# Recognizing the loops and helices of a THUMP domain-containing protein

A surface that mixes exposed backbone, nonpolar rings and basic side chains poses a chemical problem: a binder must cover the nonpolar parts while compensating any polar group it strips of water. Such a site lies on a THUMP domain-containing protein from Sinomicrobium, approached here by a nanobody. All structures and effects on binding are computed, and none is measured.

Target sequence: MLRYLKFLIRSTNQHGIHSPFVYVYVTRGLYRGRKYKGPKHRRILFRTMAYFKSKSIHIADLSDNNLCDALRKYFPGISVKPEGVSDISCYNKPLRPDEVSRFLNETIFKDDHILVLEKIHETPASEDAWQIVKKNTKVTVTVDLFYLGLVFFRKGQVREDFVIRP

Starting nanobody: QVQLQESGGGLVQAGGSLRLSCAASGSLSSTDSAGWYRQAPGKEREFVATIYEDGPINYADSVKGRFTISRDNAKNTVYLQMNSLKPEDTAVYYCAVYRPSYRNPPGSKMYWGQGTQVTVSS

Folding the sequences together gives this model.
């Protein structure tokens, strides 16, 4: 896919990371994580949840049976909670700029909350939504993994955007 | 909790050298990452150098070959040797320590010093 080739040119591995928080996640969670089955964006989500020891999850579209079934299998103790009170949010809906902007502006995020946006490079609208996320003032760190984007709200962290080879 | 105190800043002519030190209160663990950032007036704080927990070192492109980061865990101190200084290196330099929390990784913390001014005259 031409989009993935363009992404690879912009991307780096752990040797190009200059945030220790992101470095440890990439080296211990993303690259050394358990091997899960399923599409790439879901395997990355599960490695992320396992690394961060997520105890609760918000799922934007609860009708996603494949996600819900996988969560029961891989994370049987996970609690499903509303946005703003979960450890991690999975935005598994089509990324529309106006809806993503509203979600970010209307949600109060804990410092240690992790927002996951699926399929950030799938359409021009998803690309626009991803740019809105990177510029939002609540967001301190983003990690572009091609198949999904990680969004962090950590206070006391230098504002940085990373493009990391999954 | 970690408190950090930078020293070694000052005024230096272009081409000169300075060595910054960062003393940490309490023990620096081998799993802590340590680094230096800088902030020029009117600009955002930017990365300069980091030593990661497992030993790898990374530098900003603008300082590669001129700056050397090191650490002495016995002295709880992080150093930045700055050679061939340029006027664009003028900034407040901040020491930073990242302490991972393996029990609660989202709660891992970045600790900052108060900064030391480096001014490079032309």

Numbering runs sequentially along each chain, without an antibody scheme. Each variant is made from the running best, initially the starting nanobody, and compared with it.

## Around the target's P20

The Y52→F variant is predicted to improve binding. In the binder's CDR2, Y52 hydrogen-bonds to the backbone of target I17 and lies against P20 and Y23. Phenylalanine gives up that bond but extends its packing to H18 and S19, while binder T50 gains a hydrogen bond to the H18 backbone. The ring may seat better without its hydroxyl. This variant becomes the running best.

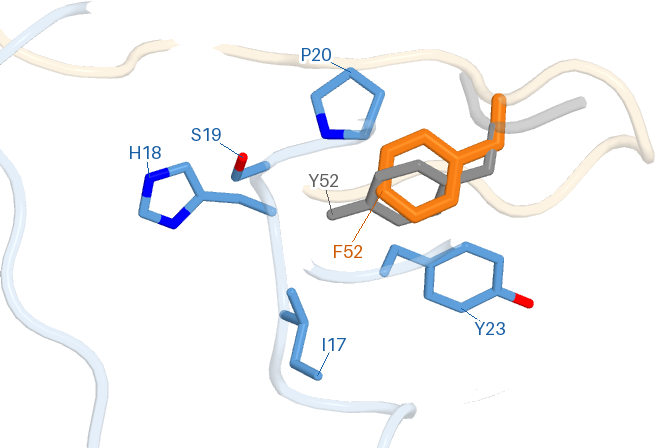
Y52→F beside target I17, H18, S19, P20 and Y23, with the old side chain gray, the new one orange and target residues blue. The close-ups each come from a single predicted structure, whose polar contacts are dashed; the text follows the consensus of the predictions, so the two can differ.

Predicted binding under Y98→W is severely impaired. The CDR3 tyrosine rests on target P20 and F21, whereas tryptophan keeps only P20. The larger ring probably fits this space poorly, and the tyrosine stays.

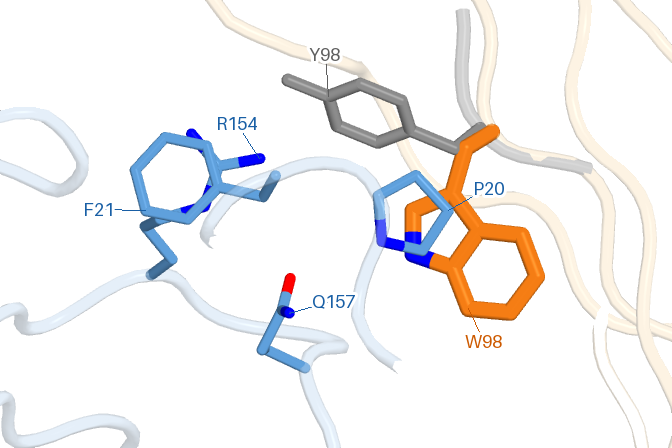
Y98→W with target P20, F21, R154 and Q157.

## Along CDR3

The complex bearing Y102→N and P105→D is likely much looser than with the running best. Binder Y102 lies against target R28, and P105 against target Y51, F52 and K53; neither new residue holds a steady contact. Small polar groups seem poor substitutes for these rings, though their separate effects are unresolved. Both are dropped.

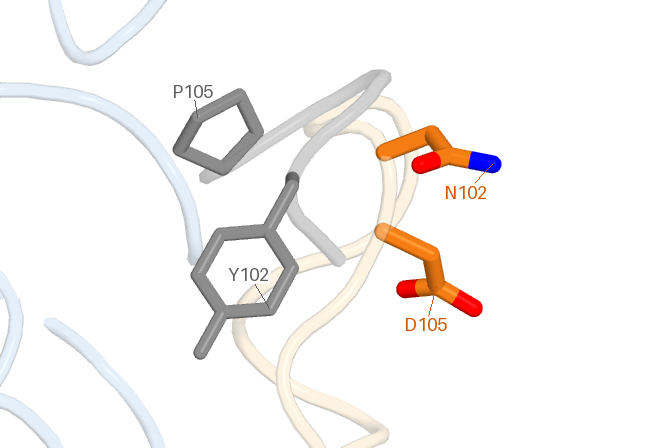
Y102→N and P105→D, with the old binder laid onto the new pose and no target residue near enough to draw.

The M110→F variant is expected to improve binding. This CDR3 methionine only grazes target G156 and Q157, while phenylalanine packs against P20, F21 and Q157. Its broad face plausibly covers nonpolar surface that methionine leaves open. F110 joins the running best.

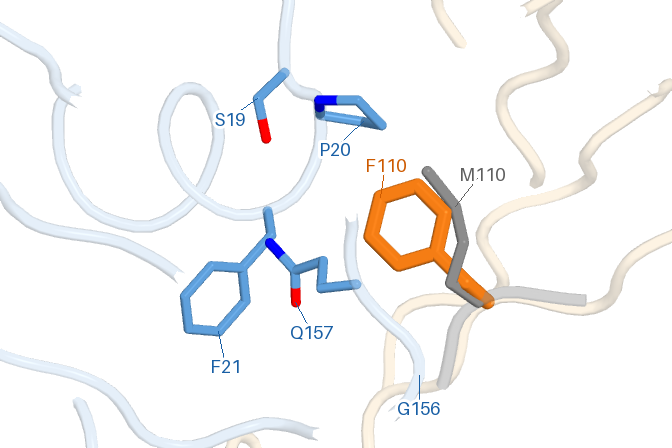
M110→F among target S19, P20, F21, G156 and Q157.

Modelled binding under Y102→E with F110→Q is preserved. E102 exchanges packing on target V24 and R28 for a backbone hydrogen bond to K53, and Q110 merely brushes P20, R154 and G156. New polar contacts, including a salt bridge from binder E53 to target R28, may offset the lost packing. A ring at 110 is thus not indispensable, but the running best is unchanged.

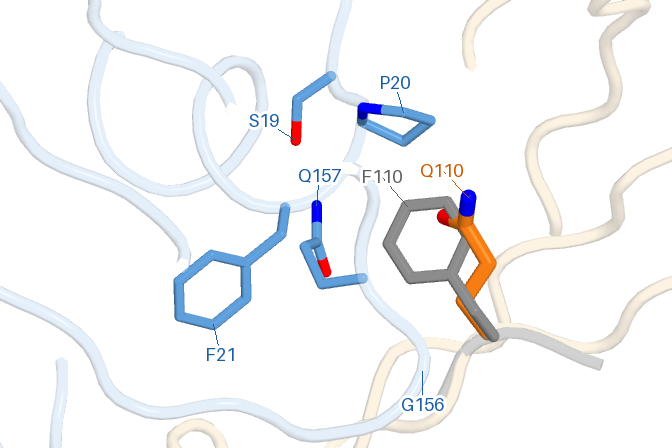
F110→Q near target S19, P20, F21, G156 and Q157.

## CDR2 and the region of target R154

With F52→Y in the binder, the complex is likely far looser. Tyrosine recovers its hydrogen bond to the target I17 backbone but loses the packing on H18 and S19. The reversal again suggests that close fit is worth more here than the hydroxyl's bond, and phenylalanine remains.

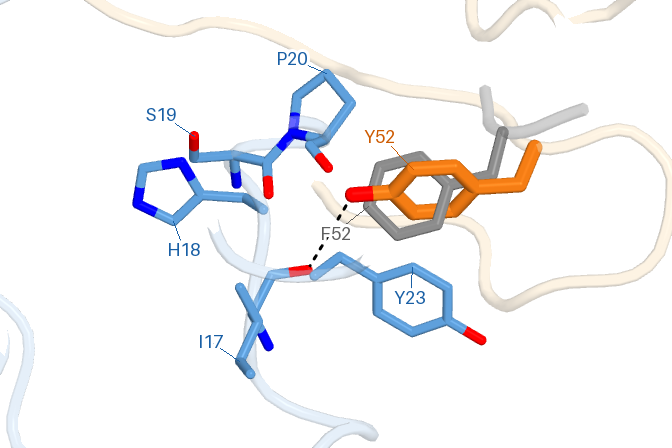
Binder F52→Y beside target I17, H18, S19, P20 and Y23.

The P106→A variant does essentially nothing to predicted binding. Alanine loses this CDR3 proline's contact with target D112, yet still touches target F52 and keeps the backbone hydrogen bond to R154. Those contacts apparently need no proline ring. With nothing gained, P106 stays.

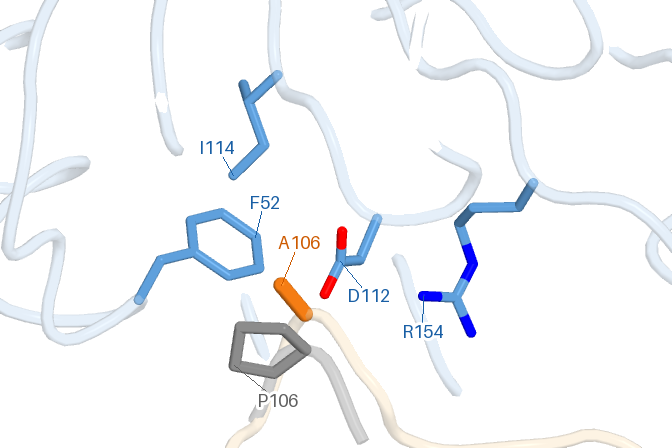
P106→A with target F52, D112, I114 and R154.

Computed binding under S108→E is strongly impaired. The CDR3 serine's backbone hydrogen bond to target R154 gives way to a salt bridge with the same residue, and binder E44 and R45 lose contact with target R159 and V158. The charge pair may not repay the cost of desolvating and accommodating glutamate. Serine is retained.

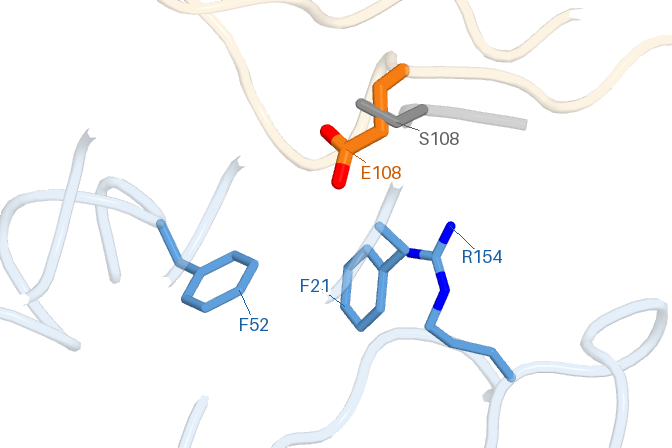
S108→E near target F21, F52 and R154.

## CDR1, CDR3 and the target's helices

The complex carrying S33→I and Y98→L is likely much looser. Binder S33, in CDR1, touches target P20, and Y98 covers P20 and F21. The variant yields no reliable bound arrangement, so contacts cannot explain the loss or assign it to either replacement. Neither is kept.

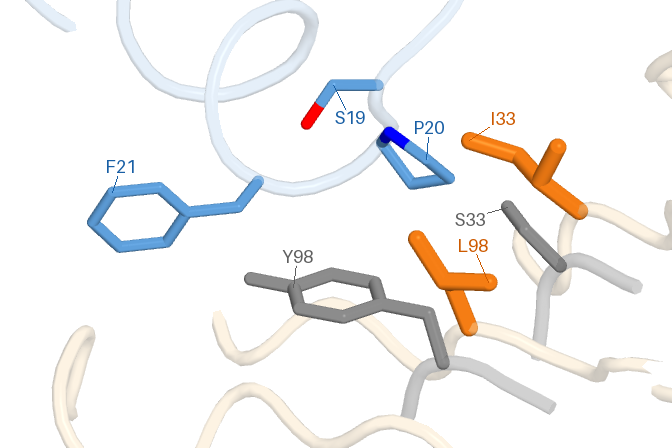
S33→I and Y98→L with target S19, P20 and F21.

The P105→L variant is predicted to reduce binding sharply. Leucine still meets target Y51 and F52 but loses K53, and binder Y102 no longer packs on target R28. Nonpolar character alone seems insufficient: proline's compact shape and constrained backbone may position the loop. P105 stays.

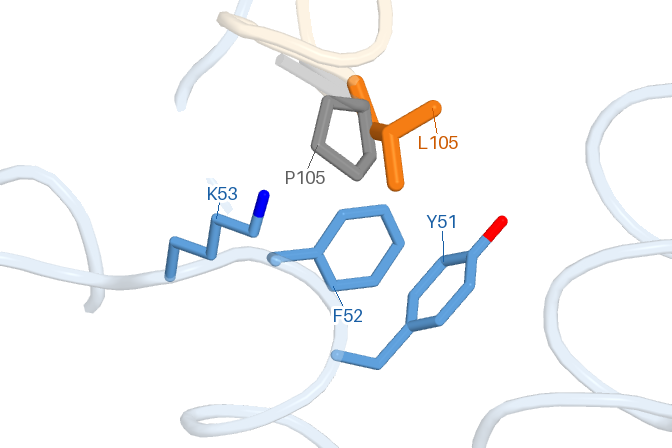
P105→L against target Y51, F52 and K53.

Expected binding under R103→G is preserved. Both residues make only glancing contact with target K53, so this CDR3 side chain probably contributes little. The running best keeps its arginine.

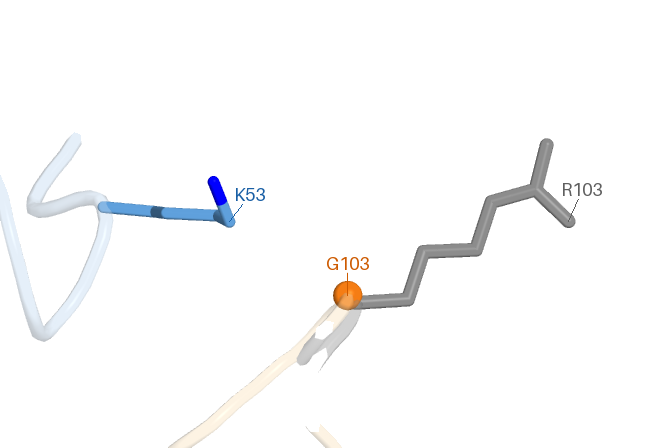
R103→G beside target K53.

With Y98→M and Y102→R, the complex is likely far looser. The binder's tyrosines cover target P20 and F21, and V24 and R28, respectively; no dependable pose emerges without them. Losing the ring at 98 or bringing positive charge toward R28 could be responsible, but the pair leaves this open. Both are discarded.

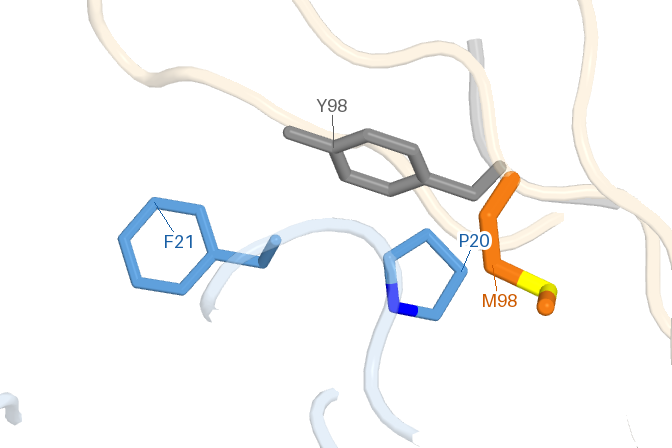
Y98→M with target P20 and F21.

On its own, Y102→E has essentially no predicted effect on binding. Packing on target V24 and R28 again gives way to a backbone hydrogen bond with K53, while binder E53 pairs with R28. These polar contacts may balance the missing ring. Y102 stays in the running best.

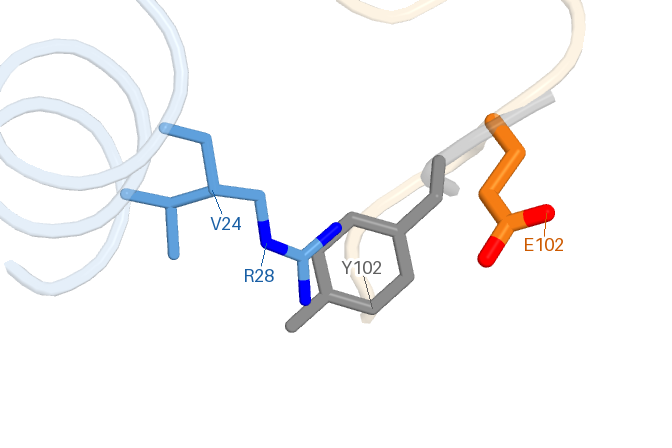
Y102→E near target V24 and R28.

## The target's H15 loop and aromatic patch

Predicted binding under N58→R with Y98→F is improved. In CDR2, N58 only packs on target H18, whereas arginine hydrogen-bonds to the backbone of Q14, H15 and I17 and lies along H15, I17 and H18. Its long chain and multiple donors suit an exposed loop. F98 keeps the contacts with target P20 and F21, and binder D54 gains a hydrogen bond to target Y23. Neither replacement is tested alone, so the credit belongs to the pair, and both enter the running best.

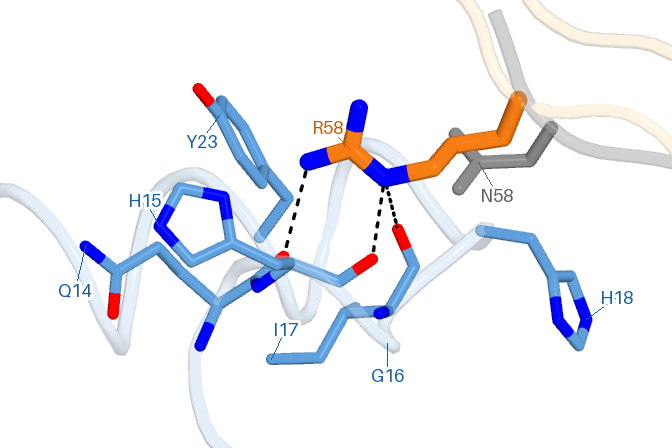
N58→R along target Q14, H15, G16, I17 and H18, with Y23 also drawn.

The complex bearing K109→W is likely much looser. This CDR3 lysine hardly reaches target R154; tryptophan packs on target F21, Y51 and F52, but the binder shifts. Binder Y37 leaves target V158, and R58 loses its hydrogen bond to Q14 and its packing on H15. The local gain seems to cost the wider fit, so lysine stays.

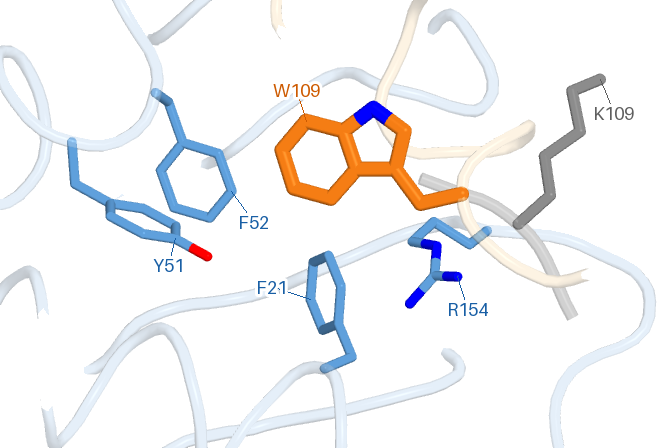
K109→W with target F21, Y51, F52 and R154.

The variant combining F98→L and P105→Q is expected to reduce binding greatly. It removes the binder rings that meet target P20 and F21, and Y51, F52 and K53, and no trustworthy pose results. This agrees with earlier losses at both positions without separating them. Neither replacement is adopted.

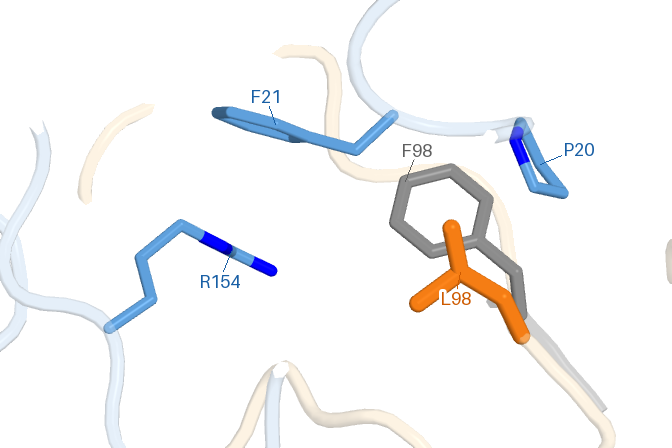
F98→L near target P20, F21 and R154.

## The whole interface

The best design carries Y52→F, N58→R, Y98→F and M110→F. Its interface is modelled with confidence, and it is predicted to bind far better than the starting nanobody.

Final sequence: QVQLQESGGGLVQAGGSLRLSCAASGSLSSTDSAGWYRQAPGKEREFVATIFEDGPIRYADSVKGRFTISRDNAKNTVYLQMNSLKPEDTAVYYCAVFRPSYRNPPGSKFYWGQGTQVTVSS

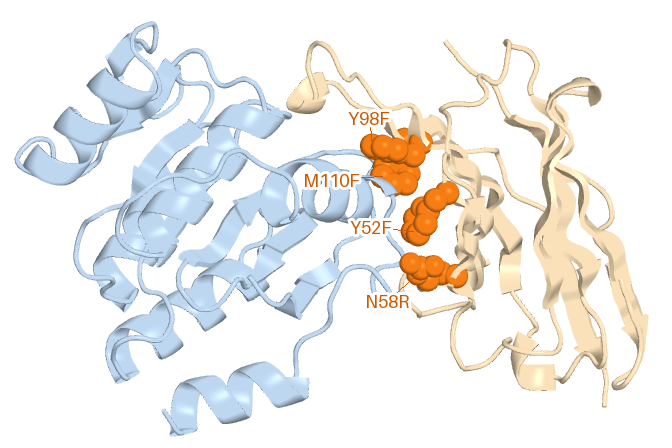
The final complex, with the target pale blue, the binder pale orange and side chains that differ from the start as orange spheres.

The predictions favor surrounding target P20 with aromatic rings: phenylalanine at binder position 52, phenylalanine or tyrosine at 98, and phenylalanine over methionine at 110, although glutamine there is tolerated alongside E102. They favor arginine at 58, tested only with F98, along the backbone of the target's H15 loop. They also favor keeping proline at 105 against target Y51, F52 and K53, and serine at 108, whose backbone bonds to R154. Binder framework residues Y37, F47 and W112, never varied, complete the interface at target H18, G156 and V158.

Binder positions 102, 103 and 106 show some latitude, accepting glutamate, glycine and alanine, respectively. The predictions disfavor a hydroxyl on the ring at 52, tryptophan at 98 or 109, leucine at 105 and glutamate at 108; every variant without a ring at 98 also fares badly, though each carries a second replacement. On this target, a new hydrogen bond, salt bridge or patch of packing appears to help only when it suits the fit of the whole interface.